# Substitutions at an antibody interface with a Bordetella DUF465 protein

A lone tryptophan, set in a helical stretch rich in arginine, marked the site at which an antibody Fv was modelled against the DUF465 domain-containing protein of Bordetella. Structures and outcomes were computed rather than measured, each substitution being judged by how a predictive model scored the interface.

Target sequence: MNPMHDLYVDLRRTDLLIAESRHQLECQYRLIARLRLQRGLAWREKLRARGMEKRLAALCAHRDDIIRQVAAASPSARNQPT

Starting Fv: VH: QVQLQESGPGLVKPSETLSLTCTVSGFTEGYVLDHWVRQAPGKGLEWLGVINQGGATEYNTPFTSRLTISVDTSKNQFSLKLSSVTAADTAVYYCARTDENDDVHWGQGTLVTVSS VL: EIVLTQSPDFQSVTPKEKVTITCRASQSVGKRLHWYQQKPDQSPKLLIKHASTLASGIPSRFSGSGSGTDFTLTINSLEAEDAATYYCQQDGYSPPTFGQGTKLEIK

The predicted pose of the binder on its target:
């Protein structure tokens, strides 16, 4: 069992989810923009976009936490002088 | 098949907080919208608010100071809290889910009575 | 807030006849108008979404039409099981709102 391996697996998975979430959000913004050009109603679409933004922010925060854990477990960090 | 079921106390004292949970069983693909709707006895339907999986909410204007809707995606649940209740809040409360095809799935409803 | 006004409030109809229920919005909601059926002591059931699209599992005797402010629900060849209260609902603007309902009885 290797804690660094588990962190890097989780990081890779999280990066894939971030990329997917960014793509979905970009598609949602294009839909909203298209509806505005057609003077269409977009209330529900904007609500979905707000949910996608919150999910993306949570994934990014999780990624930042993984990065902090990797830095704390790094051989250079363990060897740092006090 | 997606199924929704409301749960919570059927009797609430005035000035207290009404609290309900909707448990969703079955799989719903994509981003959904989860709603609370109520119906006073012999009256029409009144939309209370909505939450999505990301936790973004929108509330009907009269309820913005009293209503909280929350989601627990790990339990496939969403919840309603309505504070400072009066007899006017007596109603059948429904949870509902709008799926990605814009079909809507309703719970069976639960009567909540506000009485001393 | 968008007010939806249904007509009639109540209708008593013979089986096999055609039934028409109307819904008028206080301002345009485009196609963001939906129809629900509610039987006594039951939850609402979605019949028509987006003014004219039949919801999953709904019989083809139900149909909807309209756009903007004027909408119609039609039941072709009424069946005994169609006795219910019918609601229109808009979600083009927040908050979503419901019509006052149309109670349909079978003679």
């Amino acid at each position: 069992m290797n804690p660094m391996h588990d962190l890097y697996v989780d990081l890779r998975r999280t990066d894939l989810l971030i990329a997917e979430s960014r793509h979905q959000l970009e598609c949602q913004y294009r839909l909203i923009a298209r509806l505005r050009l057609q003077r269409g109603l977009a209330w529900r679409e904007k609500l979905r976009a707000r949910g996608m933004e919150k999910r993306l922010a949570a994934l990014c925060a999780h990624r930042d936490d993984i990065i902090r854990q990797v830095a704390a477990a790094s051989p250079s960090a363990r060897n740092q002088p006090t | 098949q997606v199924q929704l079921q409301e749960s919570g106390p059927g009797l609430v004292k005035p000035s207290e907080t009404l609290s309900l949970t909707c448990t969703v069983s079955g799989f719903t693909e994509g981003y959904v919208l989860d709603h609370w709707v109520r119906q006073a006895p012999g009256k029409g339907l009144e939309w209370l608010g909505v939450i999505n999986q990301g936790g973004a909410t929108e509330y009907n204007t009269p309820f913005t100071s009293r209503l909280t809707i929350s989601v627990d995606t790990s339990k496939n649940q969403f919840s309603l809290k309505l504070s400072s209740v009066t007899a006017a809040d007596t109603a059948v409360y429904y949870c509902a889910r709008t799926d990605e095809n814009d079909d809507v799935h309703w719970g069976q409803g639960t009567l909540v009575t506000v009485s001393s | 807030e968008i007010v939806l006004t249904q007509s009639p409030d109540f209708q008593s109809v013979t089986p096999k006849e055609k039934v028409t229920i109307t819904c008028r919005a206080s301002q345009s909601v485009g196609k963001r108008l939906h129809w629900y059926q509610q039987k006594p002591d039951q939850s609402p059931k979605l019949l028509i979404k987006h003014a004219s699209t039949l919801a999953s599992g709904i019989p083809s005797r139900f149909s909807g039409s309209g756009s903007g402010t004027d909408f119609t629900l039609t039941i072709n060849s009424l069946e005994a099981e169609d006795a219910a209260t019918y609601y229109c609902q808009q979600d083009g603007y927040s908050p979503p709102t419901f019509g006052q309902g149309t109670k349909l009885e079978i003679k």

Antibody residues are labelled HC (heavy chain) or LC (light chain), and unlabelled residues belong to the target. Numbering is sequential along each chain and follows no antibody scheme.

In the starting model, LC S94, LC P96 and HC E58 surrounded the tryptophan, W43, while HC L33 and HC V50 lay against L47. Antibody carboxylates paired with R44, R48 and R50. Each step was made from, and compared with, the best design up to that point, termed the parent sequence.

## 1. HC D102Q and LC P96Y

HC D102Q with LC P96Y was predicted to bind worse than the starting sequence. In CDR-H3, HC D102 had formed salt bridges with R44 and R48, while LC P96 had rested against W43. Lost charge pairing or crowding of the tryptophan could have been responsible, but the variant could not be placed reliably on the target.

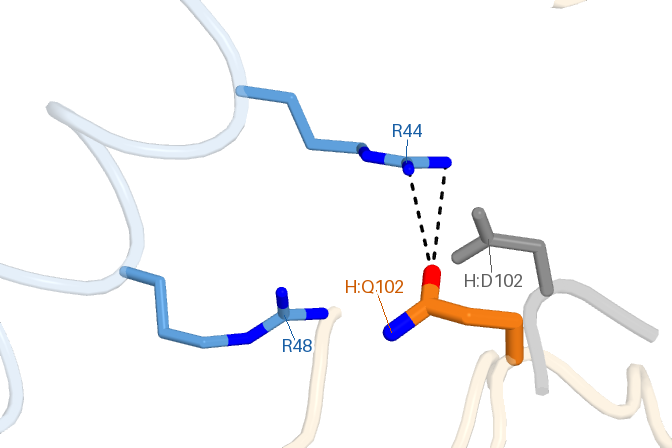
HC D102Q is shown near target R44 and R48, with the old side chain gray, the new one orange and target residues blue. Dashes in these pictures mark polar contacts in a single prediction; some don't hold up in repeat predictions, and the text doesn't count them.

## 2. HC G54D and LC G92P

Together, HC G54D and LC G92P were far superior by the score, and both entered the parent sequence. Neither glycine had made much contact. HC D54, in CDR-H2, now lay against G51, and LC P92 formed a main-chain hydrogen bond with L41. Elsewhere, HC Y31 moved from M52 and R55 to R48, HC V50 reached W43, and L47 gained HC A56 as a neighbour while losing HC L33. An acid near K54 and R55, or a stiffer CDR-L3, might have helped; this step did not separate them.

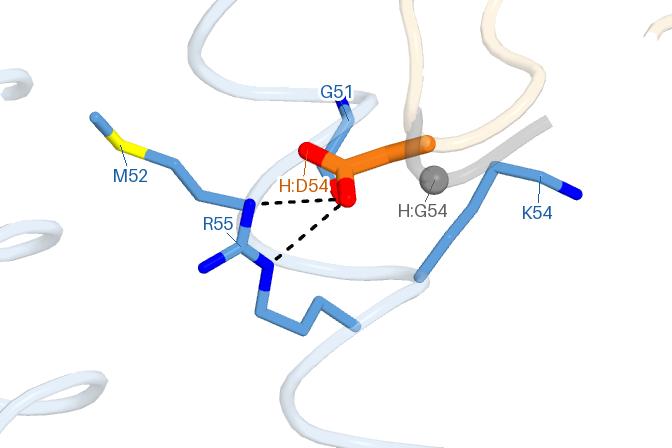
HC G54D is shown with target G51, M52, K54 and R55.

## 3. LC S94P

LC S94P was predicted to bind far worse and was discarded. Serine and proline both lay against W43, so the contacts did not explain the loss. Proline restricts the backbone and lacks an amide hydrogen, which may have been unsuitable at this point in CDR-L3.

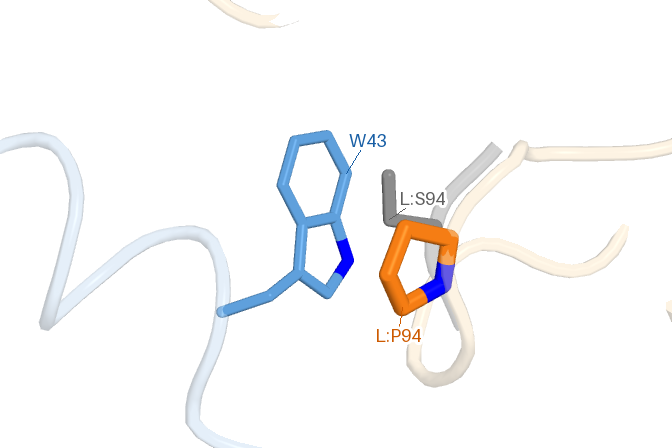
LC S94P is shown beside target W43.

## 4. HC V50Q

By the score, HC V50Q was far inferior to the parent sequence. The CDR-H2 valine had offered W43 a compact, nonpolar surface. No dependable arrangement of the complex emerged with glutamine, whose longer, polar side chain probably fitted poorly beside the indole ring.

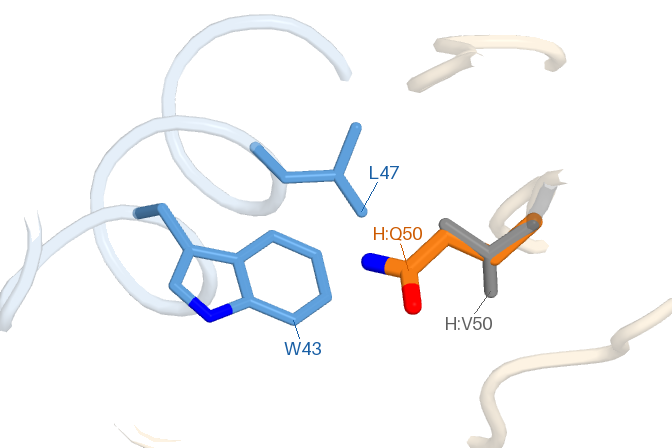
HC V50Q is superimposed on the earlier design's pose, with target W43 and L47.

## 5. HC D54G and HC A56R

Combining HC D54G with HC A56R made predicted binding far worse. HC D54 had touched G51, and HC A56 had fitted against L47 and R50; the variant's placement was too uncertain to assign new contacts. A bulky cation beside R50 was a plausible liability, although removal of the aspartate may also have mattered.

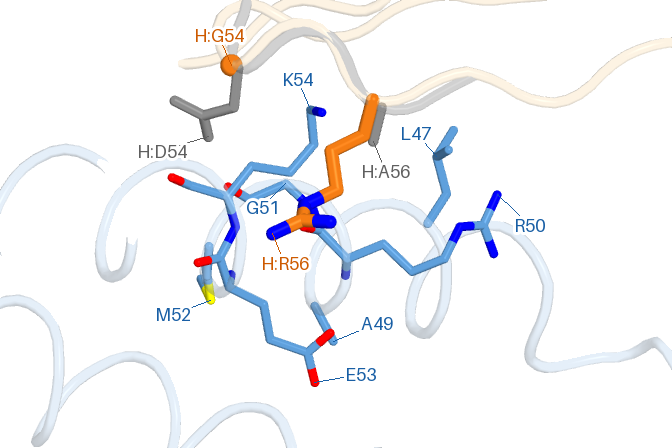
HC A56R and HC D54G are overlaid on the earlier design's pose, near target L47, R50, G51 and K54.

## 6. HC E58I

HC E58I was inferior by the score. The glutamate had both contacted W43 and formed a salt bridge with R50. Isoleucine retained W43 and added L47, but the salt bridge disappeared, as did the contact between HC V50 and W43. Extra nonpolar contact apparently did not compensate for the charge pair.

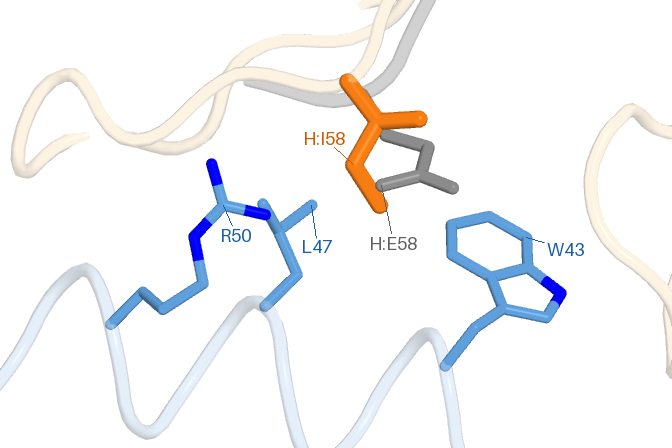
HC E58I is shown with target W43, L47 and R50.

## 7. HC N52E and HC D54G

The variant carrying HC N52E and HC D54G was predicted to bind worse. HC N52 had hydrogen-bonded to the backbone of L47, whereas glutamate simply leaned on that residue. HC G54 scarcely reached G51, and HC A56 lost L47. Either substitution could have loosened the fit of CDR-H2 along the helix.

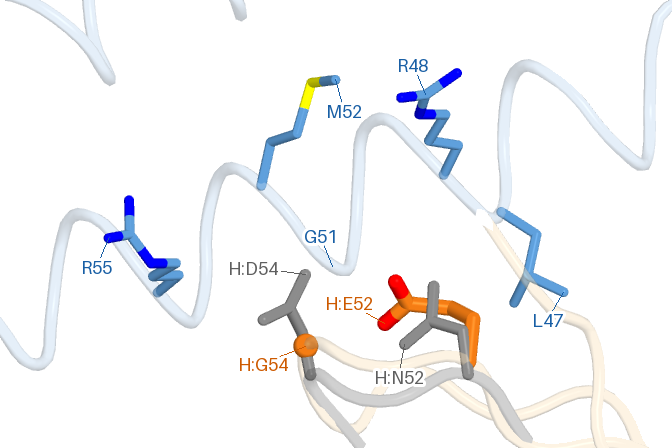
HC N52E and HC D54G appear with target L47, R48, G51, M52 and R55.

## 8. HC D54F and HC G55E

HC D54F paired with HC G55E was far inferior by the score. Phenylalanine kept the G51 contact and reached R55, and HC E55 made a backbone hydrogen bond with K54, which the glycine had only grazed. These added contacts left the decline unexplained, although the loop may have needed the flexibility of glycine or a smaller, polar residue at HC position 54.

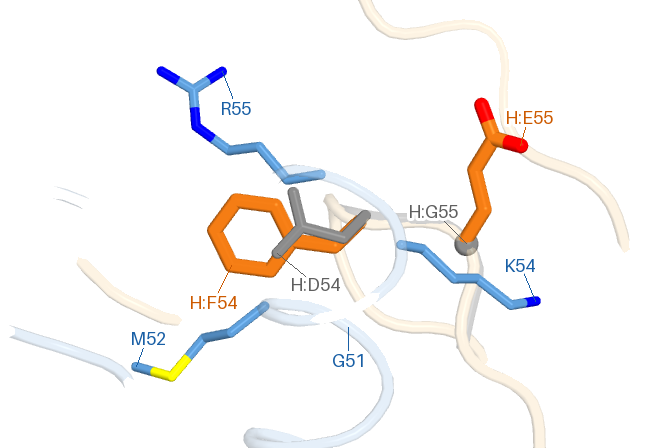
HC D54F and HC G55E appear with target G51, M52, K54 and R55.

## 9. LC R32F

With LC R32F, the Fv was predicted to bind far worse. The CDR-L1 arginine had lain against R44 despite their like charges, whereas phenylalanine contacted G40. HC L33 and HC D102 gained contacts with R44. Removing an apparent repulsion thus brought no net benefit, perhaps because the Fv sat differently on the target.

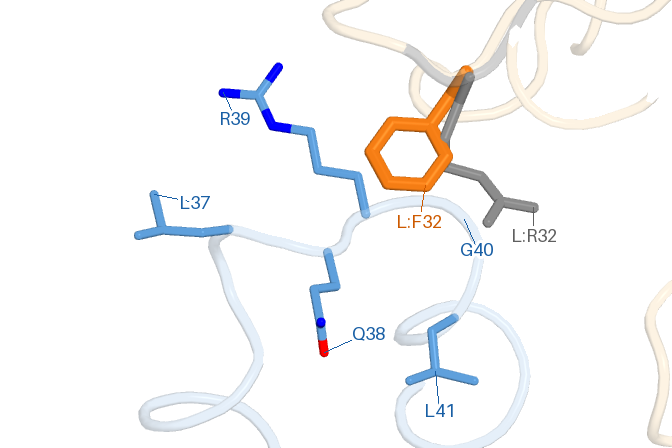
LC R32F is shown with the old binder laid onto the new pose, beside target L37, Q38, R39, G40 and L41.

## 10. LC R32D

The charge reversal LC R32D was far inferior by the score. Aspartate might in principle have attracted R44, but the model found no convincing placement for the variant. Together with the previous step, this suggested that the length or hydrogen-bonding capacity of LC R32 outweighed its proximity to another cation.

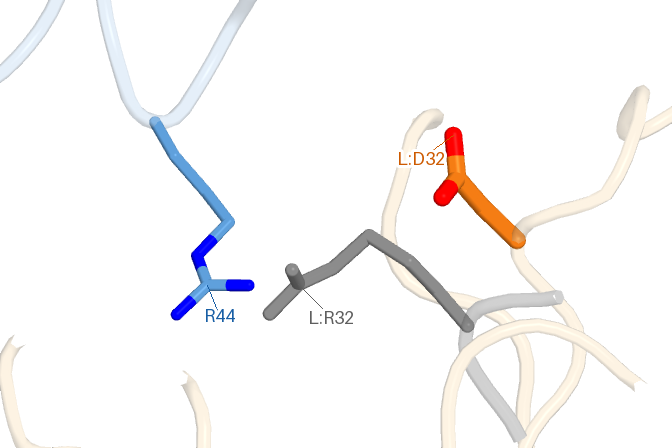
LC R32D is shown with target R44.

## 11. HC E58K and LC D91L

Predicted binding was far worse with HC E58K and LC D91L. HC K58 still touched W43, and LC L91 preserved a backbone hydrogen bond to it, but their respective salt bridges with R50 and R44 were lost. New contacts elsewhere, including a pairing of HC D102 with R44, did not rescue the variant. Removing acids from opposite a basic surface was the likely cause, though the share of each substitution was unknown.

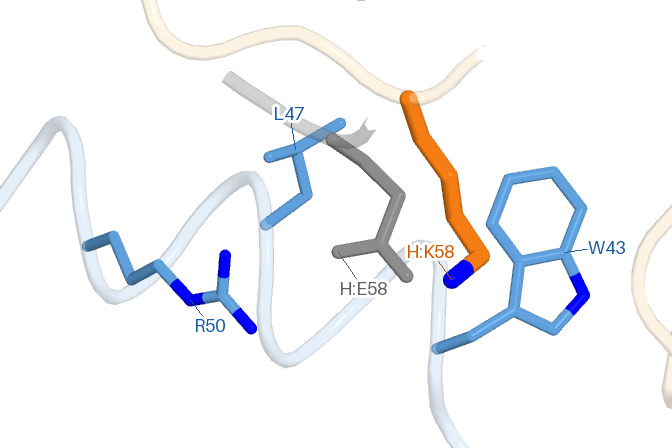
HC E58K is shown with target W43, L47 and R50.

## 12. HC L33E

HC L33E was predicted to bind better and was carried into the parent sequence. The CDR-H1 leucine had only skimmed R44 and L47, whereas glutamate formed a salt bridge with the former and rested against the latter. HC V50 also gained L47, and HC D102 paired with R44. Glutamate seemed to suit this mixed surface by offering a carboxylate to the arginine and methylene groups to the leucine.

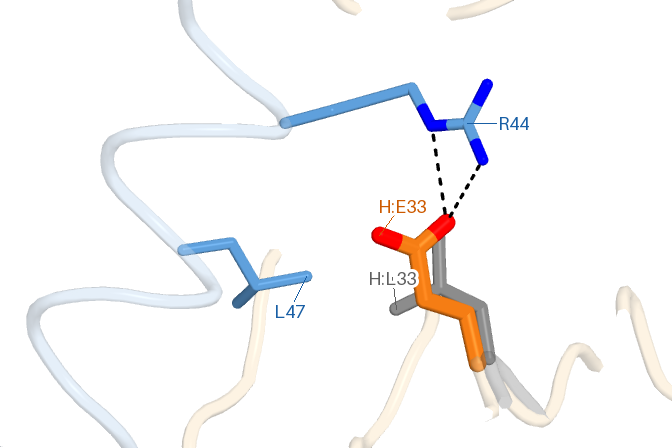
HC L33E is shown with target R44 and L47.

## 13. HC Y31W

HC Y31W was inferior by the score to the new parent sequence. Both aromatic side chains lay against R48 from CDR-H1, and no change in contacts accounted for the difference. The smaller ring of tyrosine, or its hydroxyl, may have suited the position better.

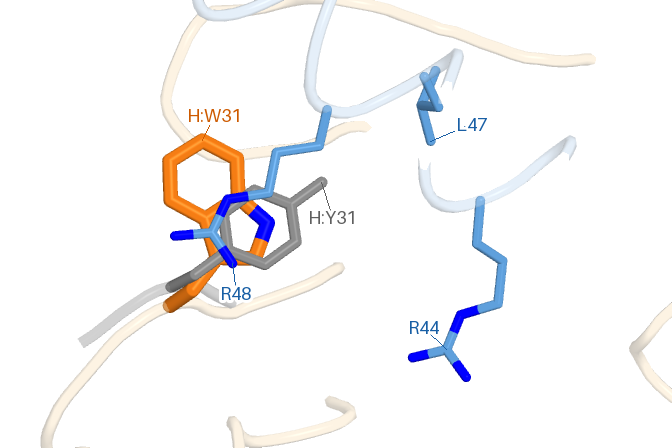
HC Y31W appears beside target R44, L47 and R48.

## 14. HC A56R and LC P92A

HC A56R with LC P92A was predicted to bind far worse. The arginine kept contact with R50 but lost L47. LC A92 remained as peripheral as the proline had become, while LC Y93 lost L41. Both variants containing HC R56 had now fared very poorly, consistent with crowding or repulsion near R50, although that substitution was never tested alone.

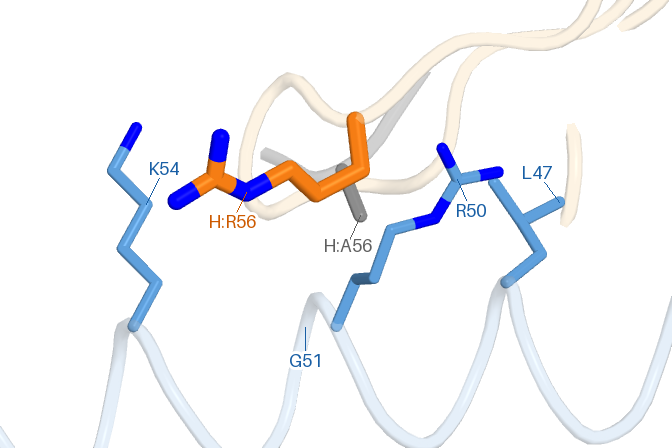
HC A56R is shown with target L47, R50, G51 and K54.

## 15. LC P92G

The reversion LC P92G was about equivalent by the score, and the parent sequence kept its proline. Both residues only brushed L41 and W43. LC R32 gained a salt bridge with E45, while the framework residue HC W47 lost contact with W43. Proline appeared dispensable in this background, which pointed indirectly to HC G54D as the main contributor in step 2.

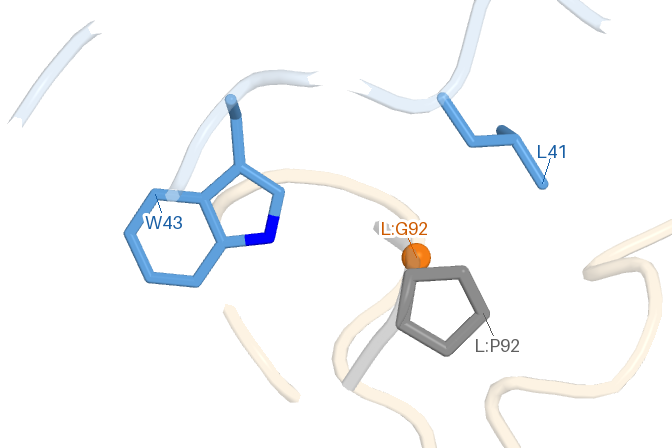
LC P92G is shown near target L41 and W43.

## 16. HC D54N and LC Y93S

HC D54N and LC Y93S left predicted binding essentially unchanged and were not retained. Asparagine kept G51 and added R55, whereas serine largely gave up the tyrosine's contact with L41. HC E100 gained a salt bridge with R48, and HC A56 lost L47. Neither the charge of HC D54 nor the ring of LC Y93 seemed essential, although opposing effects could have cancelled.

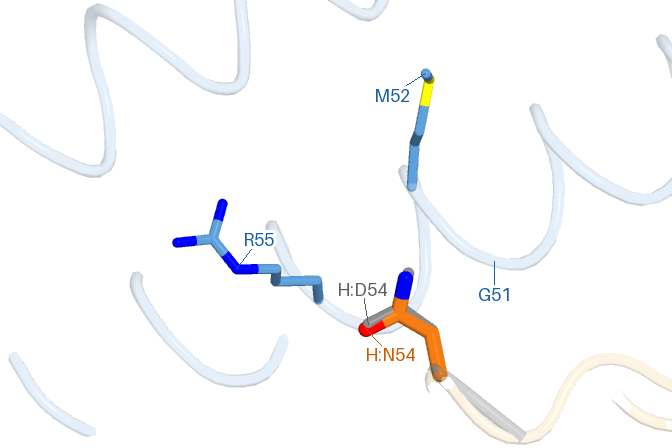
HC D54N appears with target G51, M52 and R55.

## 17. HC Y31W and HC N52V

The combination of HC Y31W and HC N52V was far inferior by the score. HC W31 touched M52 as well as R48, valine replaced the hydrogen bond to the L47 backbone with nonpolar contact, and HC A56 lost L47. Because HC Y31W alone had cost less, the further decline suggested that the asparagine's hydrogen bond was valuable.

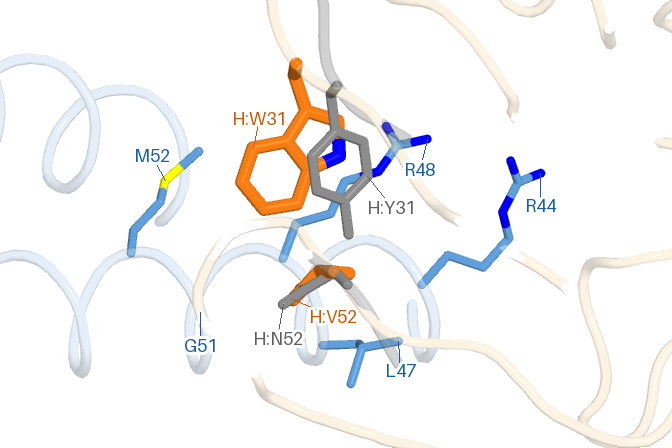
HC Y31W and HC N52V are shown with target R44, L47, R48, G51 and M52.

## 18. HC Y31D and LC S94Q

HC Y31D together with LC S94Q was predicted to bind worse. Aspartate exchanged the aromatic contact with R48 for a salt bridge, glutamine stayed against W43, and HC D54 gained a salt bridge with R55. The contacts gave no clear reason for the loss; the new charge pairs may have been outweighed by the missing ring or by added bulk beside W43.

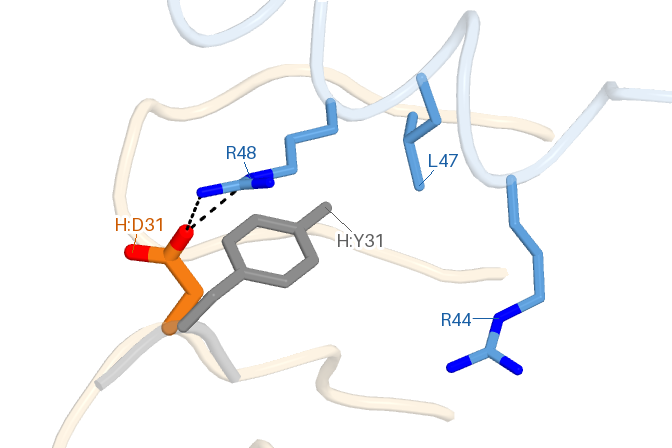
HC Y31D is shown with target R44, L47 and R48.

## The resulting design and the preferences of the site

The best design was that of step 12, carrying HC L33E, HC G54D and LC G92P. It was predicted to bind far better than the starting Fv, with moderate confidence in the modelled interface.

Final Fv: VH: QVQLQESGPGLVKPSETLSLTCTVSGFTEGYVEDHWVRQAPGKGLEWLGVINQDGATEYNTPFTSRLTISVDTSKNQFSLKLSSVTAADTAVYYCARTDENDDVHWGQGTLVTVSS VL: EIVLTQSPDFQSVTPKEKVTITCRASQSVGKRLHWYQQKPDQSPKLLIKHASTLASGIPSRFSGSGSGTDFTLTINSLEAEDAATYYCQQDPYSPPTFGQGTKLEIK

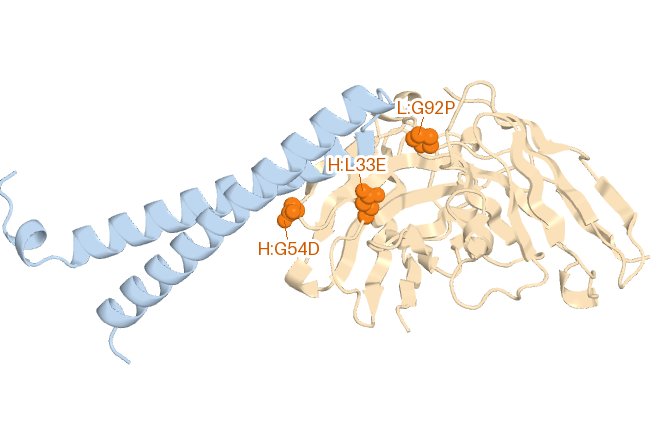
The whole final complex is shown with the target pale blue, the binder pale orange and the side chains that differ from the start as orange spheres.

The predictions favored a close fit around W43 and L47, bordered by acids facing the target's arginines. HC W47, HC V50, LC S94 and LC P96 enclosed the tryptophan, while compact HC V50 and HC A56 met the leucine. HC E33, HC D102 and LC D91 converged on R44, and HC E58 paired with R50. Glutamate appeared especially apt at HC positions 33 and 58, where it combined a salt bridge with contact to a hydrophobic residue.

Along the helix, the preferred residues were an asparagine at HC position 52 to bond with the L47 backbone, a tyrosine at HC position 31 against R48, and a short polar side chain, aspartate or possibly asparagine, at HC position 54 over G51. LC position 92 accepted proline or glycine.

The predictions disfavored glutamine at HC position 50, proline at LC position 94, tryptophan at HC position 31, loss of the acid at HC position 58, and both replacements of LC R32. Paired substitutions also cautioned against arginine at HC position 56 and against removing the acids around R44. Additional contacts, even salt bridges, did not by themselves ensure better predicted binding.